# Reading a minibinder interface on a DUF2190 protein

The target is a DUF2190 family protein from Luteolibacter.

Target sequence: METYQDTPYHPFKEAVLDALLNKEGYLVELGTAADTVQIATSANNAIGVVAEKQEGNSHVTIRLLGKGGTVKVVAGGVIAKGGNVIWGTGGKVVNSATGNTIGRKLTQGNSADGDVIEIVDAFRTLA

Starting binder: SLEEAEFDAMTEEIVNDPRLRRNQARLMYGDGADAAAGMSDDEIRALLRQNYGDNLEDFREFYAMVRAA

Every structure and binding outcome here is a computed prediction, and none has been measured.

## Along the binder's helices

Is this binder improved by N51->S? It appears so: predicted binding strengthens. In helix 3, the binder's N51 packs against target A80 and hydrogen-bonds to target N95. Serine gives up the packing but keeps the bond, so a smaller polar group may fit more easily. The edit enters the parent sequence, the best design so far, on which each new step builds.

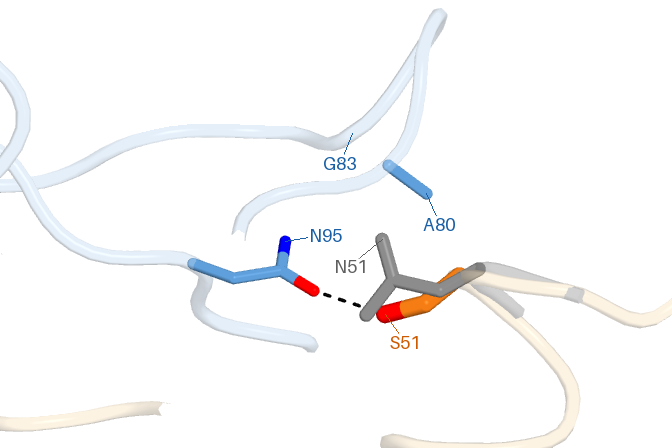
N51->S near target A80, G83 and N95, with the old side chain gray, the new one orange and target residues blue. Dashes in these pictures mark polar contacts in a single prediction; the text follows the consensus of the predictions, so the two can differ.

How does D58->H rate: helpful, harmful or neutral? It hurts predicted binding badly and is dropped. The binder's D58, in helix 4, bonds through its backbone to target N110. With the larger, mostly uncharged histidine, the complex cannot be modelled reliably, so the new contacts are unknown.

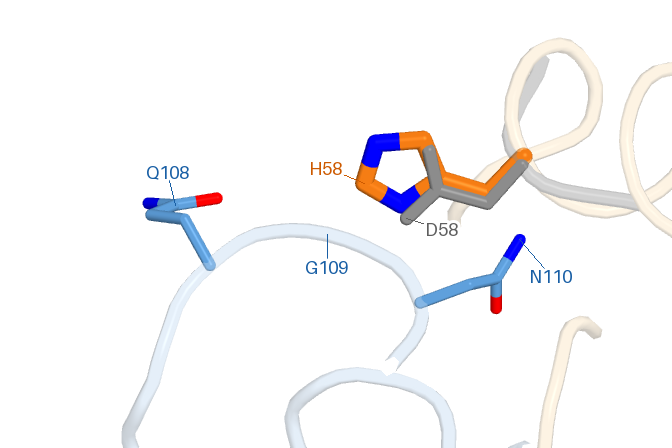
D58->H near target Q108, G109 and N110.

What does Y29->F do to binding? It enhances it in the prediction, and joins the parent sequence. Before and after, this helix 2 ring rests on target V94. Only the hydroxyl goes, which suggests that a purely nonpolar ring suits the valine better.

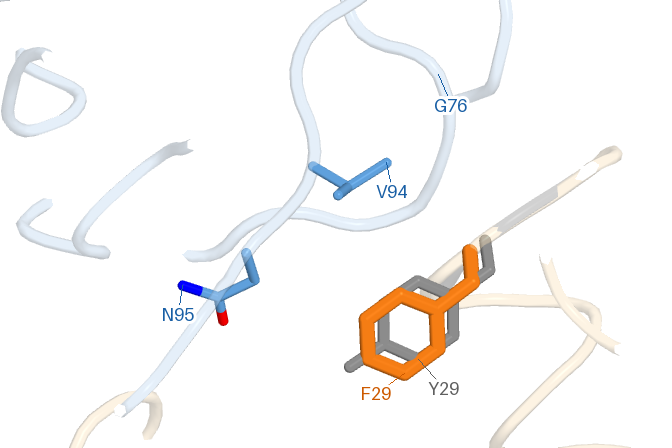
Y29->F near target G76, V94 and N95.

Does E13->A do anything to binding at all? Not really: it is predicted to be neutral and is not kept. Neither glutamate nor alanine at this helix 1 position makes lasting contact with the target.

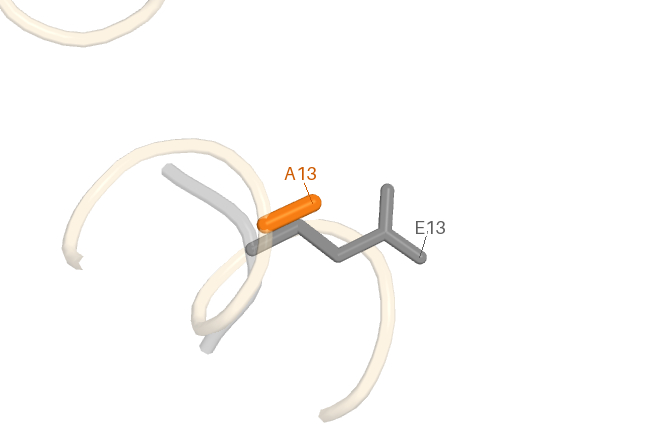
E13->A, with no target residue close enough to draw.

## Beside the target's N110 and T89

Is the binder improved by E61->N? It appears not; predicted binding worsens, and glutamate stays. From helix 4, the binder's E61 hydrogen-bonds to target N110. Asparagine is polar too, but shorter and uncharged, and it only grazes that residue.

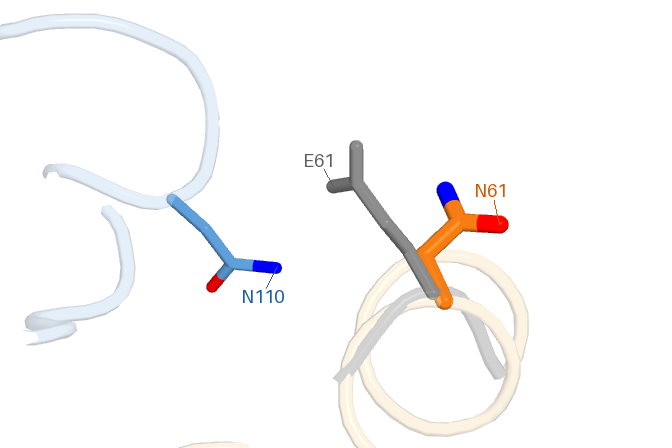
E61->N near target N110.

Does D31->E help, hurt or make no difference? It is neutral in the prediction, so aspartate remains. Either acid, in the binder's loop after helix 2, leans on target T89, and the extra length brings no evident benefit.

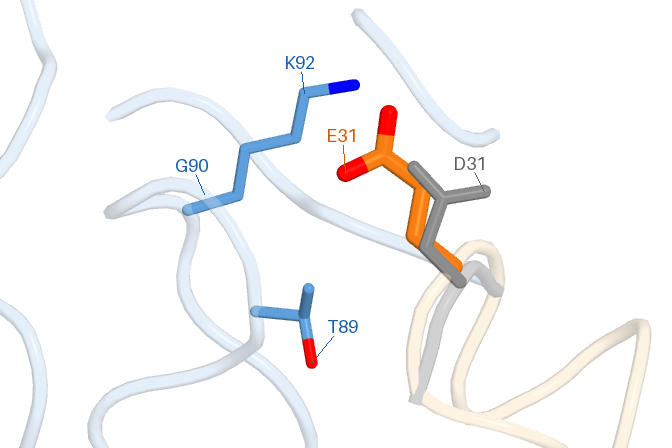
D31->E near target T89, G90 and K92.

What effect does E61->M have? It impairs predicted binding and is discarded. Methionine has length but is a poor hydrogen-bond partner, and it hardly meets target N110. A new bond from binder Q50 to target N95 does not compensate. Together with the asparagine result, this suggests that position 61 needs both reach and a good acceptor.

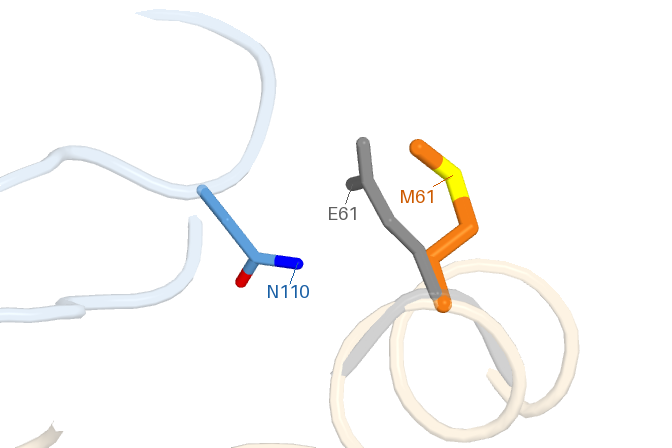
E61->M near target N110.

## Facing the target's V78, A80 and N84

Does L27->F + M28->I + Q50->Y change binding at all? Yes, it is predicted to weaken it greatly, and the set is rejected. In helix 2, binder L27 packs on target V78 and shares a backbone hydrogen bond with it, while binder M28 lies against target N95. Binder Q50, in helix 3, bonds to target N84 and packs on target A97. The variant has no dependable bound model. Two rings and a branched side chain may crowd the interface, but no single edit can be blamed.

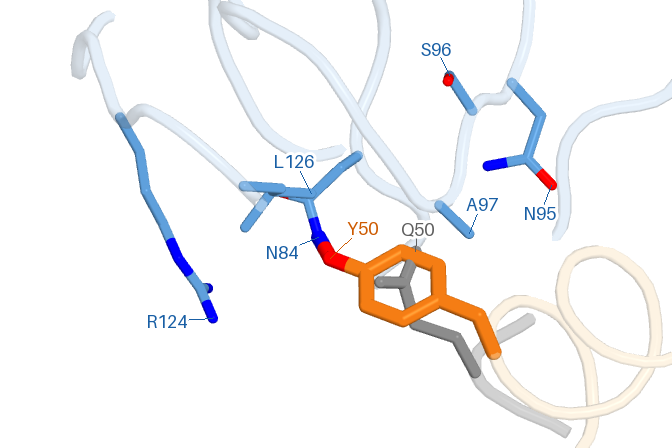
Q50->Y near target N84, N95, S96 and A97.

Is the binder improved by Q50->M alone? It appears not; predicted binding falls, and glutamine is retained. Methionine still packs on target A97 but loses the hydrogen bond to target N84. The amide, more than the bulk, seems to be what counts.

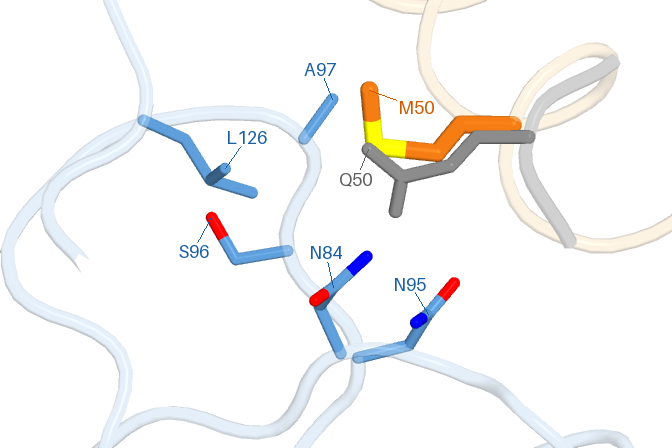
Q50->M near target N84, N95, S96 and A97.

How does D31->Q + Y52->T + F62->L rate? It hurts predicted binding severely and is set aside. Binder D31 touches target T89. Binder Y52, in helix 3, packs on target A80 and N110 and bonds to the latter, while binder F62, in helix 4, covers target V78. The variant cannot be docked with confidence. Shrinking two aromatic side chains plausibly leaves gaps, though the edits are not tested separately.

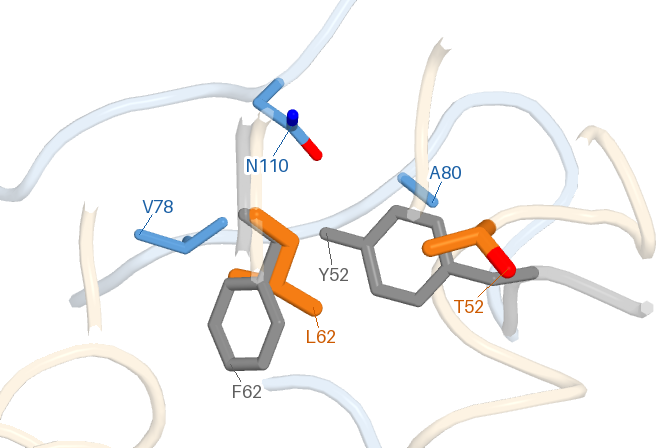
Y52->T + F62->L near target V78, A80 and N110, with the variant laid onto the parent's pose.

## Helix 2, the adjoining loop and helix 4

What does F29->Y + G32->K + A69->Q do to binding? It sharply impairs it in the prediction, and none of it is kept. The binder's ring at 29 shifts from target V94 to N95. In the loop, binder G32 only skims target T89, whereas lysine bonds to the backbone of target W87. Binder position 69 has no steady contact either way.

Elsewhere, binder M28 gains a bond from its backbone to target N95, but binder L47 leaves target N95 and S96, and binder Q50 leaves target A97. Restoring tyrosine undoes an earlier gain, yet may not explain the whole drop.

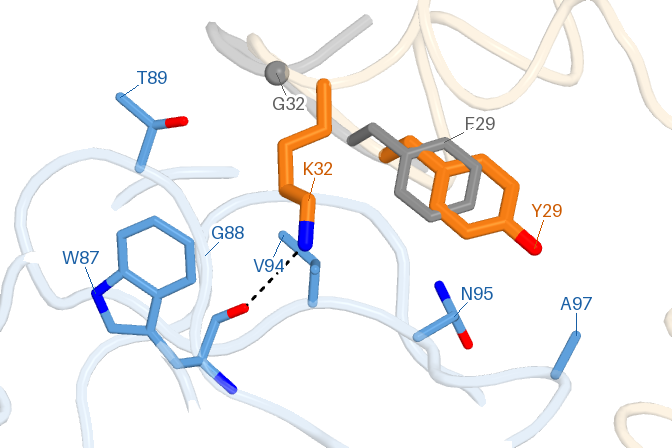
F29->Y + G32->K near target W87, T89, V94 and N95.

Does D58->A affect binding at all? Yes, predicted binding is far weaker, so aspartate stays. The binder's backbone bond from position 58 to target N110 disappears, as does the bond from binder E61. Alanine offers the same backbone groups, so the aspartate side chain probably helps position this part of helix 4. That would also fit the histidine result.

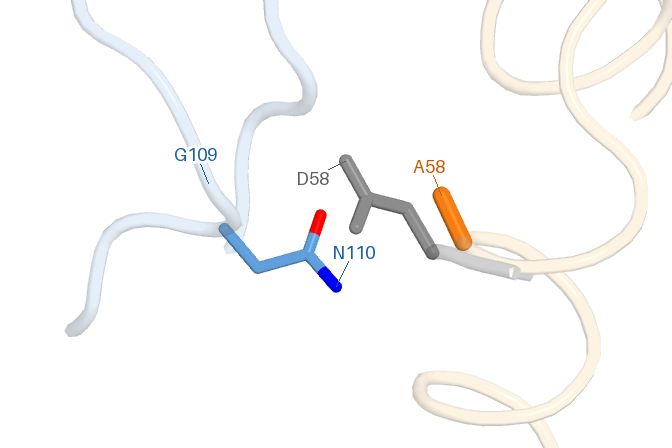
D58->A near target G109 and N110.

Is the binder improved by D31->Q + Y52->R + D58->E? It appears not; predicted binding is much worse, and the parent sequence stands. No trustworthy pose emerges. Besides altering the contact with target T89, the set replaces two partners of target N110, trading a ring for a flexible cation and lengthening the acid. Any of these could contribute.

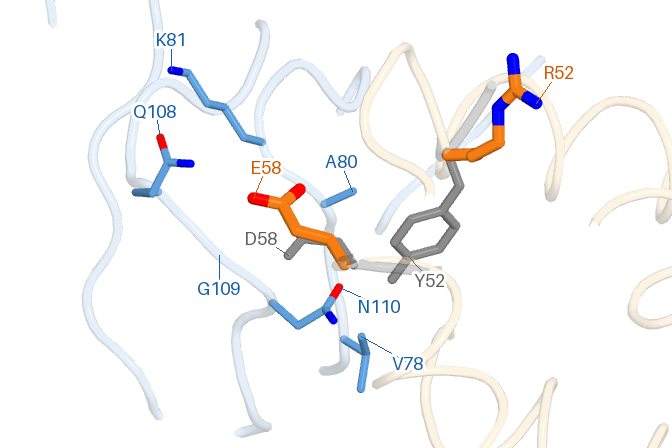
D58->E + Y52->R near target V78, A80, G109 and N110, with the variant laid onto the parent's pose.

Is M28->W + F29->H + G32->H helpful, harmful or neutral? It is very harmful in the prediction and is dropped. The binder's W28 reaches target V78 as well as N95, its H29 stays on target V94, and its H32 now packs on target T89. Meanwhile binder M65 loses target V78 and binder D31 loses target T89. The new rings may displace existing contacts, and histidine is a more polar partner for valine, but their effects cannot be separated.

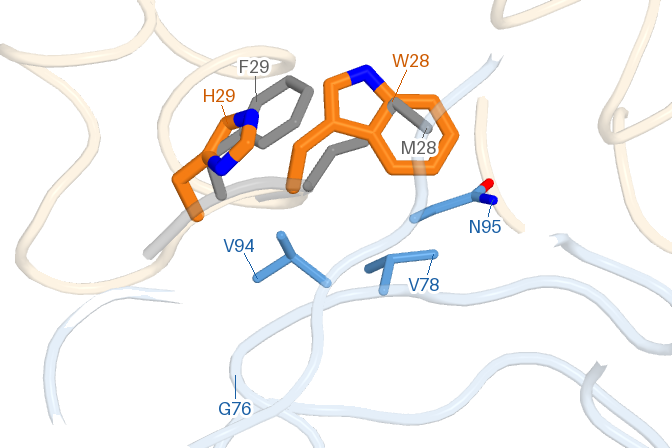
M28->W + F29->H near target G76, V78, V94 and N95.

What does G30->T do to binding? It greatly impairs it in the prediction, so glycine remains. The binder's G30, just after helix 2, only brushes target G76, yet threonine leaves no convincing bound structure. The loop may need a backbone shape, or a tight clearance, that a branched residue cannot provide.

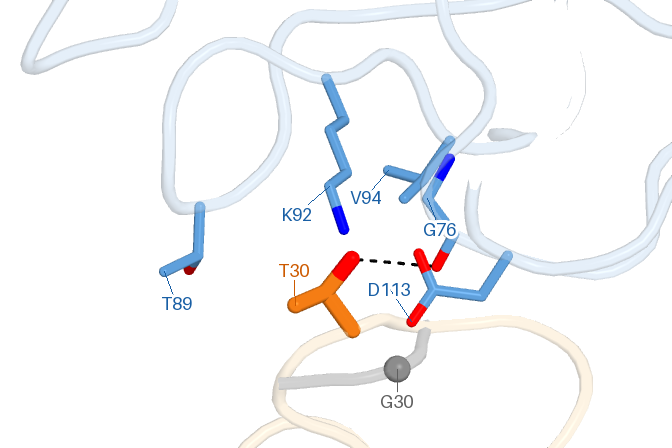
G30->T near target G76, T89, K92 and V94.

Does G32->N + L56->I + R67->L do anything to binding? Yes, it strengthens predicted binding, and all three edits are carried forward. Where glycine skimmed target T89, the binder's N32 bonds to the backbone of target W87. Binder positions 56 and 67, in helix 4, have no steady target contact before or after. Binder M28 gains backbone hydrogen bonding with target N95, binder F29 moves from target V94 to N95, and binder L47 leaves target N95 and S96.

Asparagine is the tempting explanation, but it is not tested alone. The K32 variant makes similar contacts and fares poorly, so contacts alone do not account for the gain.

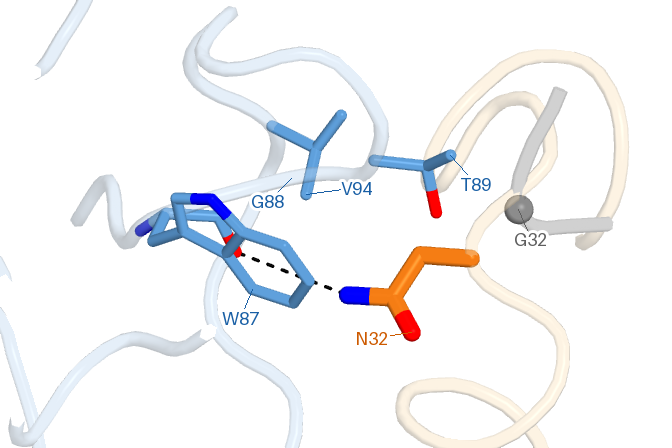
G32->N near target W87, G88, T89 and V94.

## What this target wants from a binder

The best design carries N51->S + Y29->F + G32->N + L56->I + R67->L. Its interface is modelled with confidence, and it is predicted to bind far better than the start.

Final binder: SLEEAEFDAMTEEIVNDPRLRRNQARLMFGDNADAAAGMSDDEIRALLRQSYGDNIEDFREFYAMVLAA

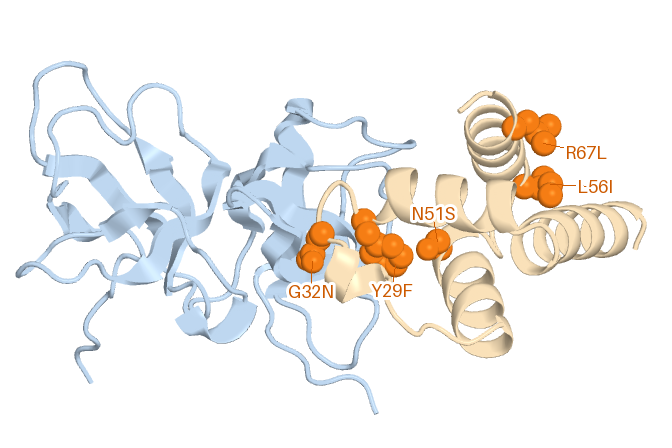
The final complex, with the target pale blue, the binder pale orange and side chains that differ from the start as orange spheres.

The predictions favor nonpolar cover for target V78, supplied by binder L27, F62 and M65, with backbone bonds from binder L27 and M28 to target V78 and N95. Binder position 29 does best as phenylalanine, which ends up against target N95 and A97.

Around target N110, they favor the binder's aspartate at 58 and glutamate at 61, alongside Y52, whose ring also covers target A80. In helix 3, they prefer a small polar serine at 51 and glutamine at 50, which in the final model bonds to the backbone of target G82. The binder's loop does best with glycine at 30, accepts either acid at 31, and accommodates asparagine at 32 beside target W87.

The predictions argue against swapping the binder's hydrogen-bonding Q50 or E61 for methionine, shortening E61, replacing D58, putting a branched residue at 30, or adding several bulky rings to the interface at once.